# Antibody Fv variants against a Curtobacterium protein

The target is the regulator of ribonuclease activity B domain-containing protein from Curtobacterium.

Target sequence: MWPFRKRPETVPSLPTNPVLQQIVQRGGDLSQPRDWVHFVYFPDGGSARAASARIAAAGWNVAVKPSGVEWYVAADQQNVLVDDARLGEAVRFFEGITAETSGAQWDGYEASI

Starting Fv, numbered sequentially along each chain: VH: QVQLQESGPGLVKPSETLSLTCTVSGFFFRNFAPHWVRQAPGKGLEWLGVIYYNEKTKYNTPFTSRLTISVDTSKNQFSLKLSSVTAADTAVYYCARLPILDNDHWGQGTLVTVSS VL: EIVLTQSPDFQSVTPKEKVTITCRASQSIRTSLHWYQQKPDQSPKLLIKHASELQSGIPSRFSGSGSGTDFTLTINSLEAEDAATYYCQQEFKGRYTFGQGTKLEIK

Predicted structure:
């Protein structure tokens, strides 16, 4: 009798990320697609537009808008499953954008319920 | 430090439109959805509505026919218009950021009195 | 619409005593409930978010519990500065309502 496969079946875990936990707390269903958006602020429109091209190339819908004396890029994705892995990848990506662009500040993200 | 400041007329006549502006200062008219909340004298808090980054809005059901919330990101401002007011609309009006991950932020409130 | 009903409407309390305020939702809101304190002539201030998460800078004598429809705010050893009106607020599925408020006064 051959040994049966010993590796336990992977069981979906509850989310560990605070944003995903809040979606669930607010009545959202993480098994369903949702919209989400990240905001990055820039000291001028030129730097915002330059960064927006990179952000769009990475698969985000981008809008570049003034906000007082600053400018921001709103980078959204619509109708996507957002899990811990995808969120972690996005955080690292936007941290990279701010590290490479003088005066840029990543100001967090939001997700639909 | 984030600051919110309500401004607008303190007195509005019945049947006219109440119009208020909230100015956001400090580091912030950034990635939060501003809300309007009001409180009639001696009464509780009442949520009016919210506007999102894409300018979509949600209004509390009793106000859907009279309420307009809008935003001007270039000025770091958002506004409230409430049409056809009556004495029942007399209240302190707050603009606020209500919590998701962060602490809340409230303006100081502005009293609007609806009177002939 | 989700209605939040607080109890009691008013309570006169002695310093150092434990105070319990309840909030009941008309339907399940999971843990999408927050507690605010409002002192006279001041803006509201968040105390507890998501039923039980104490906000930074809020004294540990405040705590929250509950899920679904029944929620409780507890002040374990009341201090004079805690005289205020307390509101629960829900944000289930992106719509917001407040409870009617609970006023605490010091004896």
């Amino acid at each position: 009798m051959w040994p049966f496969r010993k590796r336990p079946e992977t069981v979906p875990s509850l989310p560990t990320n605070p944003v995903l936990q809040q979606i669930v707390q607010r009545g959202g269903d993480l098994s369903q697609p949702r919209d989400w958006v990240h905001f990055v602020y820039f000291p001028d429109g030129g730097s915002a537009r330059a960064a927006s091209a990179r952000i769009a190339a990475a698969g985000w819908n981008v809008a570049v808008k003034p906000s007082g004396v600053e400018w921001y890029v709103a980078a959204d994705q619509q109708n996507v499953l957002v899990d811990d892995a995808r969120l972690g990848e996005a955080v690292r990506f936007f941290e990279g954008i701010t590290a490479e662009t003088s005066g840029a500040q990543w100001d967090g993200y939001e997700a639909s319920i | 430090q984030v600051q919110l400041q309500e401004s607008g007329p303190g007195l509005v006549k019945p049947s006219e439109t109440l119009s208020l502006t909230c100015t956001v200062s400090g580091f912030f008219f950034r990635n939060f959805a501003p809300h309007w909340v009001r409180q009639a004298p001696g009464k509780g808090l009442e949520w009016l509505g919210v506007i999102y980054y894409n300018e979509k809005t949600k209004y509390n059901t009793p106000f859907t026919s009279r309420l307009t919330i809008s935003v001007d990101t270039s000025k770091n401002q958002f506004s409230l218009k409430l049409s056809s007011v009556t004495a029942a609309d007399t209240a302190v009006y707050y603009c606020a950021r209500l919590p998701i991950l962060d602490n809340d932020h409230w303006g100081q409130g502005t009293l609007v009195t609806v009177s002939s | 619409e989700i209605v939040l009903t607080q109890s009691p409407d008013f309570q006169s309390v002695t310093p150092k005593e434990k105070v319990t305020i309840t909030c009941r939702a008309s339907q399940s809101i999971r843990t999408s409930l927050h507690w605010y304190q409002q002192k006279p002539d001041q803006s509201p201030k968040l105390l507890i978010k998501h039923a039980s998460e104490l906000q930074s800078g809020i004294p540990s004598r405040f705590s929250g519990s509950g899920s679904g429809t029944d929620f409780t705010l507890t002040i374990n050893s009341l201090e004079a500065e805690d005289a205020a009106t307390y509101y629960c607020q829900q944000e289930f599925k992106g719509r917001y309502t407040f409870g009617q408020g609970t006023k605490l006064e010091i004896k």

All structures and effects on binding are computational predictions, not measurements.

## 1. Heavy L101P

Heavy L101P replaces a CDR-H3 leucine resting against target helix residues V19 and Q22. With this mutation, the binder is predicted to bind far less tightly than the starting design, which remains the baseline. The variant cannot be placed reliably, but proline probably sacrifices nonpolar contact and may distort the loop.

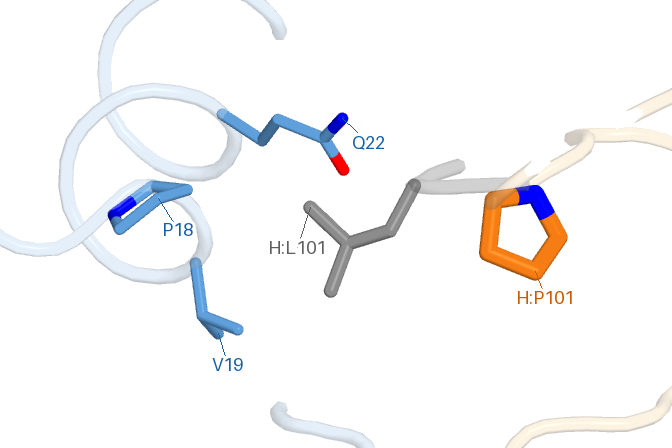
Heavy L101P is overlaid on the baseline pose, with the old side chain gray, the new one orange and target P18, V19 and Q22 blue. Only one of the repeated predictions is pictured each time, with dashes for its possible hydrogen bonds; only those that persist from model to model count as bonds in the text.

## 2. Heavy L101I

Heavy L101I exchanges the same leucine for its isomer. Predicted affinity holds steady, and the baseline keeps leucine. Isoleucine only grazes target V19, suggesting that an aliphatic side chain serves here without an exact fit.

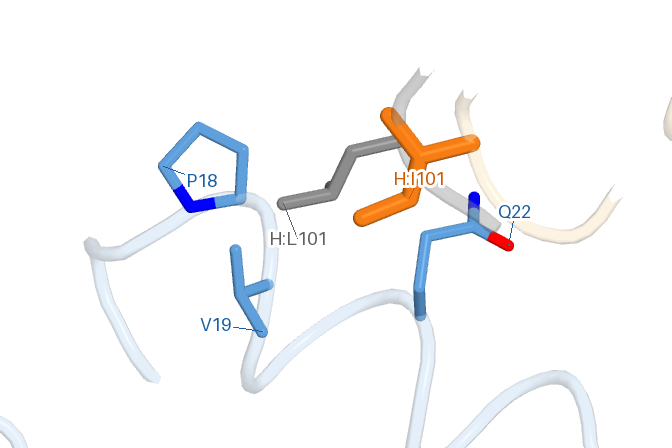
Heavy L101I is shown with target P18, V19 and Q22.

## 3. Light Y96D

Light Y96D replaces a CDR-L3 tyrosine in marginal contact with target R26. This variant is predicted to bind less tightly than the baseline and is set aside. Its pose is uncertain, leaving the cause unclear, although an acid near this arginine is evidently no automatic gain.

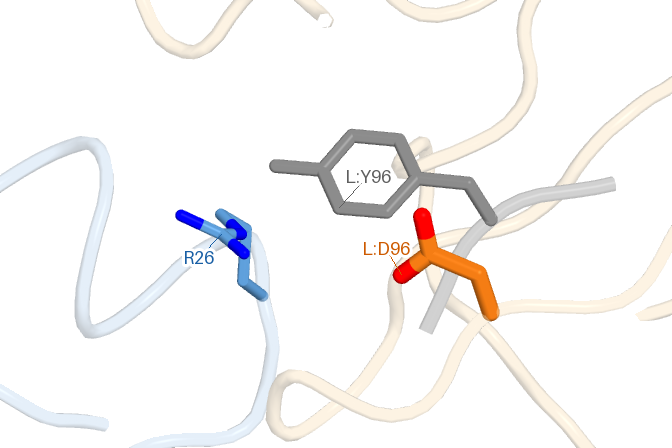
Light Y96D is shown with target R26.

## 4. Light I29L and F92I

Light I29L alters a CDR-L1 residue that brushes target Q25, while light F92I removes a CDR-L3 ring lying against target R26 and G27. With both, the binder is expected to bind less tightly, and neither is kept. No reliable pose emerges. Losing the ring is a plausible cause, but the two effects cannot be separated.

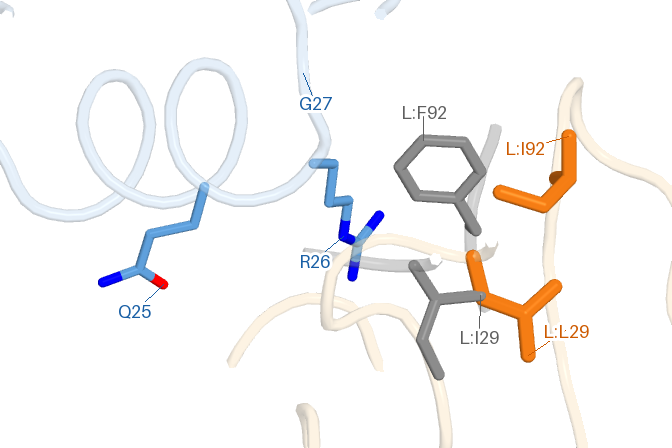
Light I29L and F92I appear beside target Q25, R26 and G27.

## 5. Heavy F28R

Heavy F28R replaces a CDR-H1 phenylalanine that has no consistent target contact. Predicted affinity improves, and the variant becomes the baseline.

The arginine lies against target Y41 and D107, forms salt bridges with E70 and D107, and hydrogen-bonds to Q105. Heavy R30 gives up target E70 and Q105 and gains F39 and Y72. Heavy N31 gains a hydrogen bond to target D107, while heavy L101 loses target V19. A second arginine probably helps by covering the acidic patch and freeing its neighbor to reach aromatic residues.

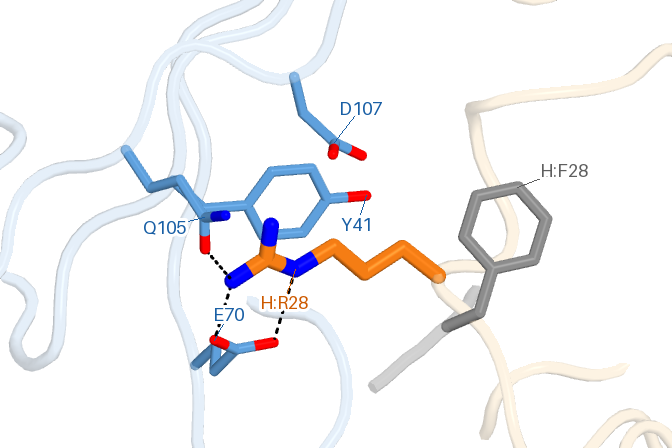
Heavy F28R is shown with target Y41, E70, Q105 and D107.

## 6. Light F92N

Light F92N substitutes a small amide for the ring covering target R26 and G27. The variant is predicted to bind less tightly than the baseline and is dropped. Asparagine makes no lasting contact, and the pose shifts. Despite new contacts elsewhere, light R30 and K93 lose their hydrogen bonds to the target backbone, suggesting that the ring helps seat the light chain.

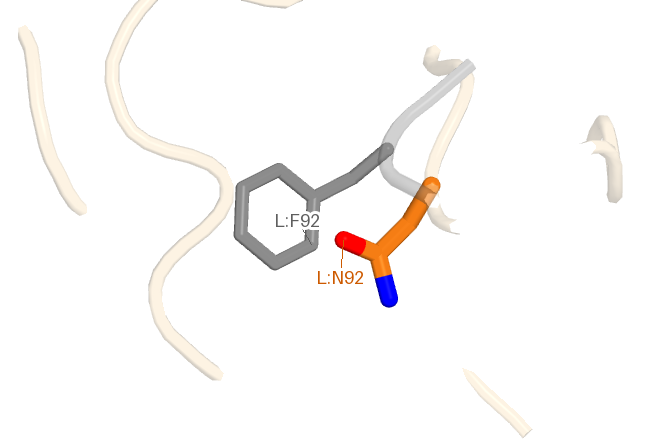
Light F92N is shown with the baseline binder overlaid on the new pose.

## 7. Heavy Y53R and light G94A

Heavy Y53R replaces a CDR-H2 tyrosine resting on target V37 and F39, and light G94A enlarges a CDR-L3 glycine that skims target R26. With these mutations, the binder is predicted to bind far less tightly, so the baseline stands.

The arginine keeps target F39 and reaches Y109 and E110 but leaves V37, and heavy N31 loses its bond to target D107. The alanine makes only glancing contacts. Charge may suit the nonpolar patch poorly, though neither mutation is tested alone.

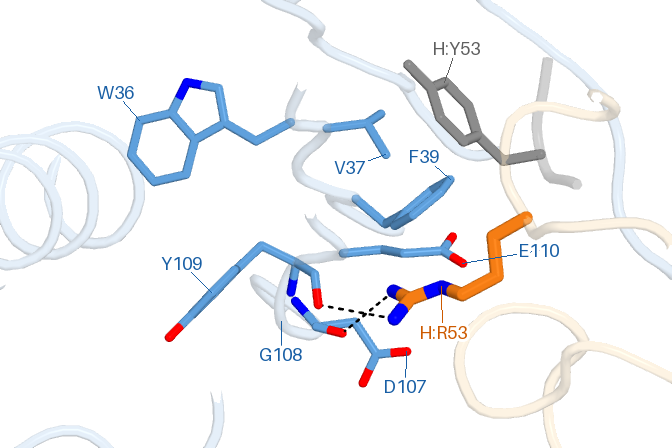
Heavy Y53R appears among target residues including V37, F39, Y109 and E110.

## 8. Heavy Y53F and light S32Q

Heavy Y53F removes that tyrosine's hydroxyl, and light S32Q lengthens a CDR-L1 serine hydrogen-bonded to the target Q25 backbone. Computed affinity declines, and neither is retained.

Phenylalanine keeps target V37 and F39 and adds D76. Glutamine trades the serine's bond for contact with target R26, which light F92 loses. Heavy N31 and light R30 also lose hydrogen bonds. Crowding by glutamine is plausible, but the missing hydroxyl may contribute.

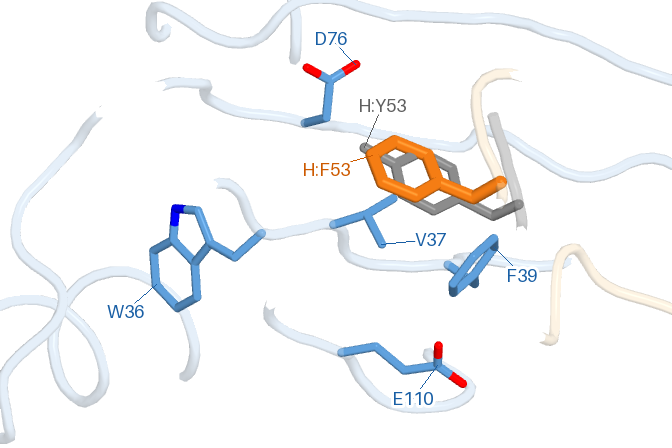
Heavy Y53F appears among target residues including V37, F39 and D76.

## 9. Light E91D

Light E91D shortens a CDR-L3 acid that forms a salt bridge with target R26. The variant is predicted to bind more tightly than the baseline and replaces it. Aspartate preserves the bridge and packing while adding a hydrogen bond from its backbone to target R26. Light H50 gains target Q22, and heavy R30 loses target Y72. The shorter side chain may draw the arginine closer to the loop.

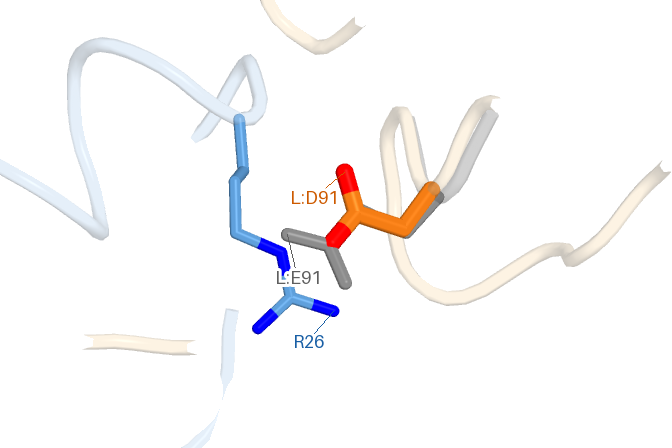
Light E91D is shown with target R26.

## 10. Light K93L

Light K93L replaces a CDR-L3 lysine that touches target G27 and shares a backbone hydrogen bond with target R26. With leucine, the binder is expected to bind about as tightly, and the baseline is unchanged. Both contacts persist, suggesting that this position works mainly through its backbone.

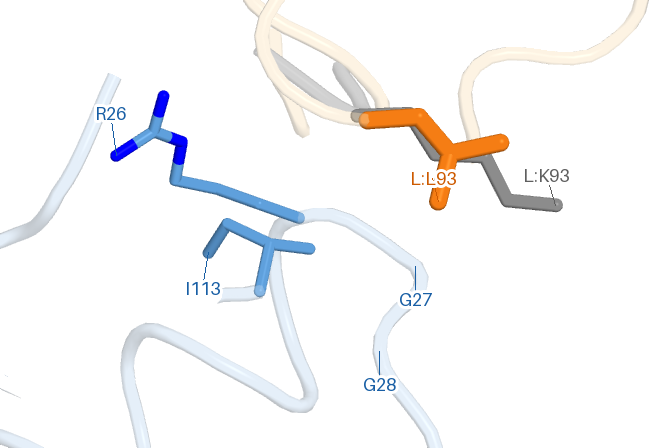
Light K93L is shown with target R26, G27, G28 and I113.

## 11. Light S32A and K93L

Light K93L now accompanies light S32A, which removes the hydroxyl from a serine just touching target Q25 and R26. Predicted affinity improves, and both mutations enter the baseline.

Alanine settles against target R26, and leucine keeps the lysine's contacts. Light H50 and E53 engage target Q25, while heavy R30 loses its salt bridge to target D107. Because light K93L alone is neutral, the gain probably reflects a snug fit of alanine, possibly in cooperation with leucine.

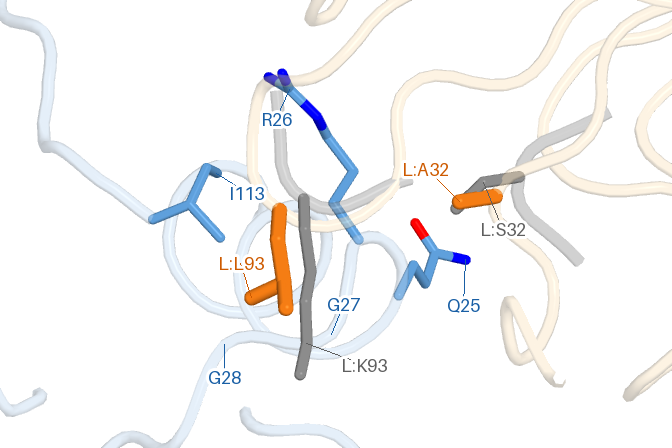
Light S32A and K93L appear beside target Q25, R26, G27, G28 and I113.

## 12. Heavy R28P

Heavy R28P removes the arginine engaging target Y41, E70, Q105 and D107. This variant is predicted to bind less tightly than the baseline and is set aside. Proline finds no stable partner. Heavy R30 picks up target Y41, which apparently cannot offset the lost salt bridges.

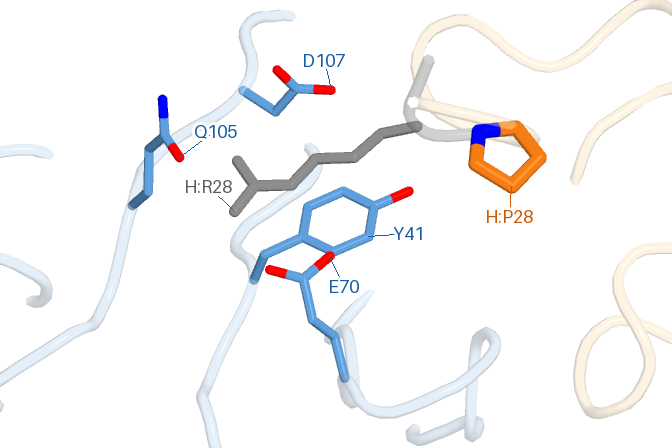
Heavy R28P is shown with target Y41, E70, Q105 and D107.

## 13. Heavy Y53D

Heavy Y53D replaces the tyrosine that covers target V37 and F39 and now hydrogen-bonds to target D76. With aspartate, the binder is predicted to bind far less tightly, so tyrosine stays.

Aspartate contacts target F39, K65 and Y72 but loses V37 and D76, and light E53 loses its bond to target Q25. A small acid probably covers the nonpolar surface poorly and may be repelled by target D76.

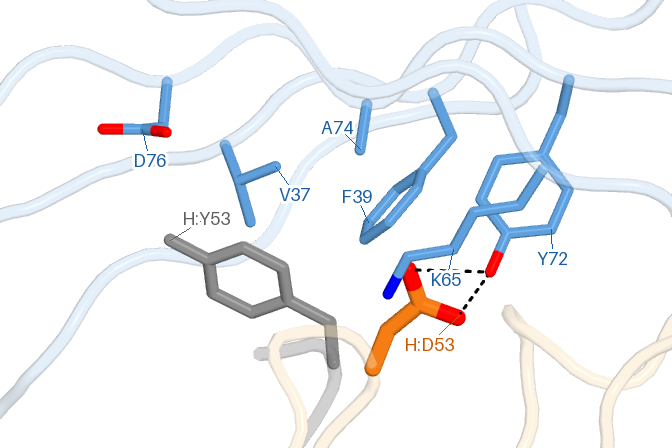
Heavy Y53D appears among target residues including V37, F39, K65, Y72 and D76.

## 14. Heavy R28F

Heavy R28F restores the starting phenylalanine in place of the arginine bridging target E70 and D107. Computed affinity declines, and the baseline keeps arginine. The ring rests only against target D107, suggesting that bulk cannot substitute for charge and hydrogen bonding.

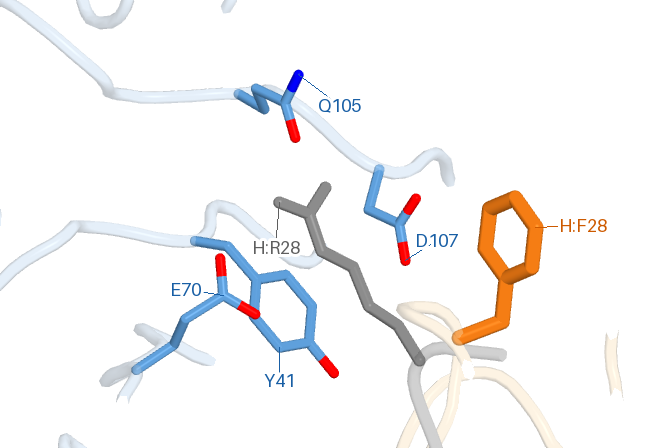
Heavy R28F is shown with target Y41, E70, Q105 and D107.

## 15. Heavy R28P and light L93K

Heavy R28P again removes that arginine, while light L93K restores lysine beside target R26 and G27. The variant is predicted to bind less tightly than the baseline and is dropped. Lysine retains the leucine's contacts, whereas proline holds none consistently. Given the decline with heavy R28P alone, the missing arginine is the likely cause.

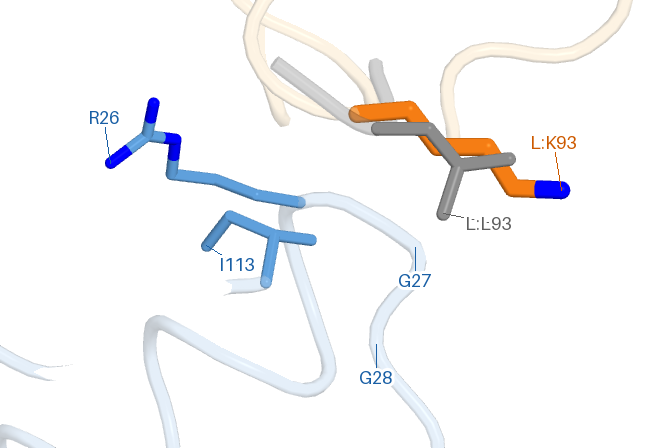
Light L93K is shown with target R26, G27, G28 and I113.

## 16. Heavy N31S and light G94M

Heavy N31S shortens a CDR-H1 asparagine hydrogen-bonded to target D107, and light G94M enlarges the glycine grazing target R26 and I113. With both, the binder is expected to bind less tightly, and neither is kept.

Serine only brushes target D107 and E110, methionine scarcely reaches target R26, and light D91 loses its backbone bond to that arginine. Either lost hydrogen bond could contribute.

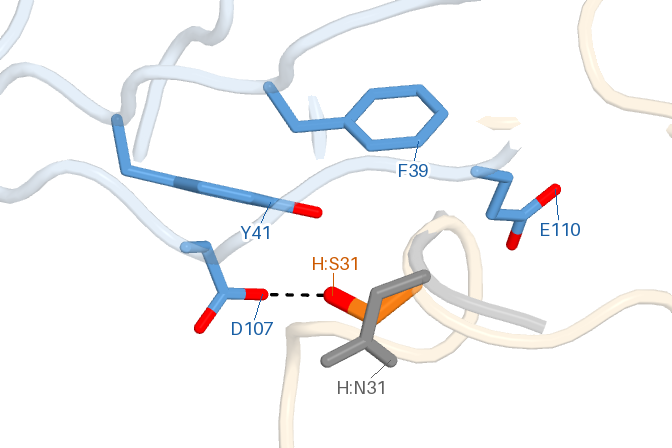
Heavy N31S is shown with target F39, Y41, D107 and E110.

## Final design and target preferences

The best design is variant 11, carrying heavy F28R and light S32A, E91D and K93L. It is predicted to bind far more tightly than the start.

Final sequence: VH: QVQLQESGPGLVKPSETLSLTCTVSGFRFRNFAPHWVRQAPGKGLEWLGVIYYNEKTKYNTPFTSRLTISVDTSKNQFSLKLSSVTAADTAVYYCARLPILDNDHWGQGTLVTVSS VL: EIVLTQSPDFQSVTPKEKVTITCRASQSIRTALHWYQQKPDQSPKLLIKHASELQSGIPSRFSGSGSGTDFTLTINSLEAEDAATYYCQQDFLGRYTFGQGTKLEIK

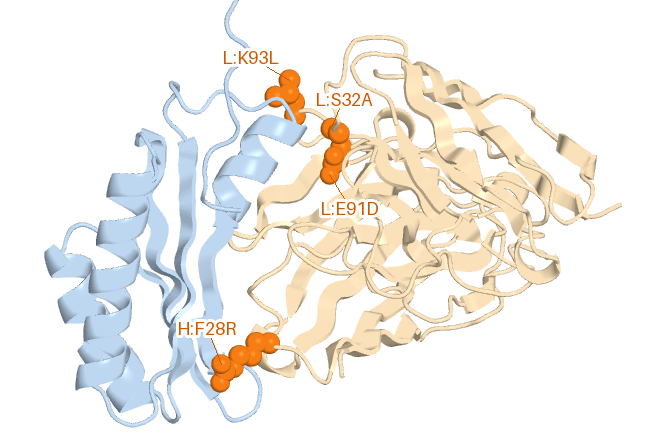
The final complex shows the target in pale blue, the binder in pale orange and side chains that differ from the start as orange spheres.

Against the target's strands, the predictions favor arginine at heavy 28 for acidic target E70 and D107, and tyrosine at heavy 53 for target V37, F39 and D76. Around target R26, they favor a short acid at light 91, an aromatic ring at light 92, tyrosine over aspartate at light 96 and probably a small nonpolar residue at light 32. Heavy 101 accepts leucine or isoleucine, and light 93 accepts lysine or leucine.

The predictions disfavor proline at heavy 28 or 101 and aspartate, possibly any charge, at heavy 53. Paired mutations also caution, less firmly, against enlarging light 32 or 94 or shortening heavy N31.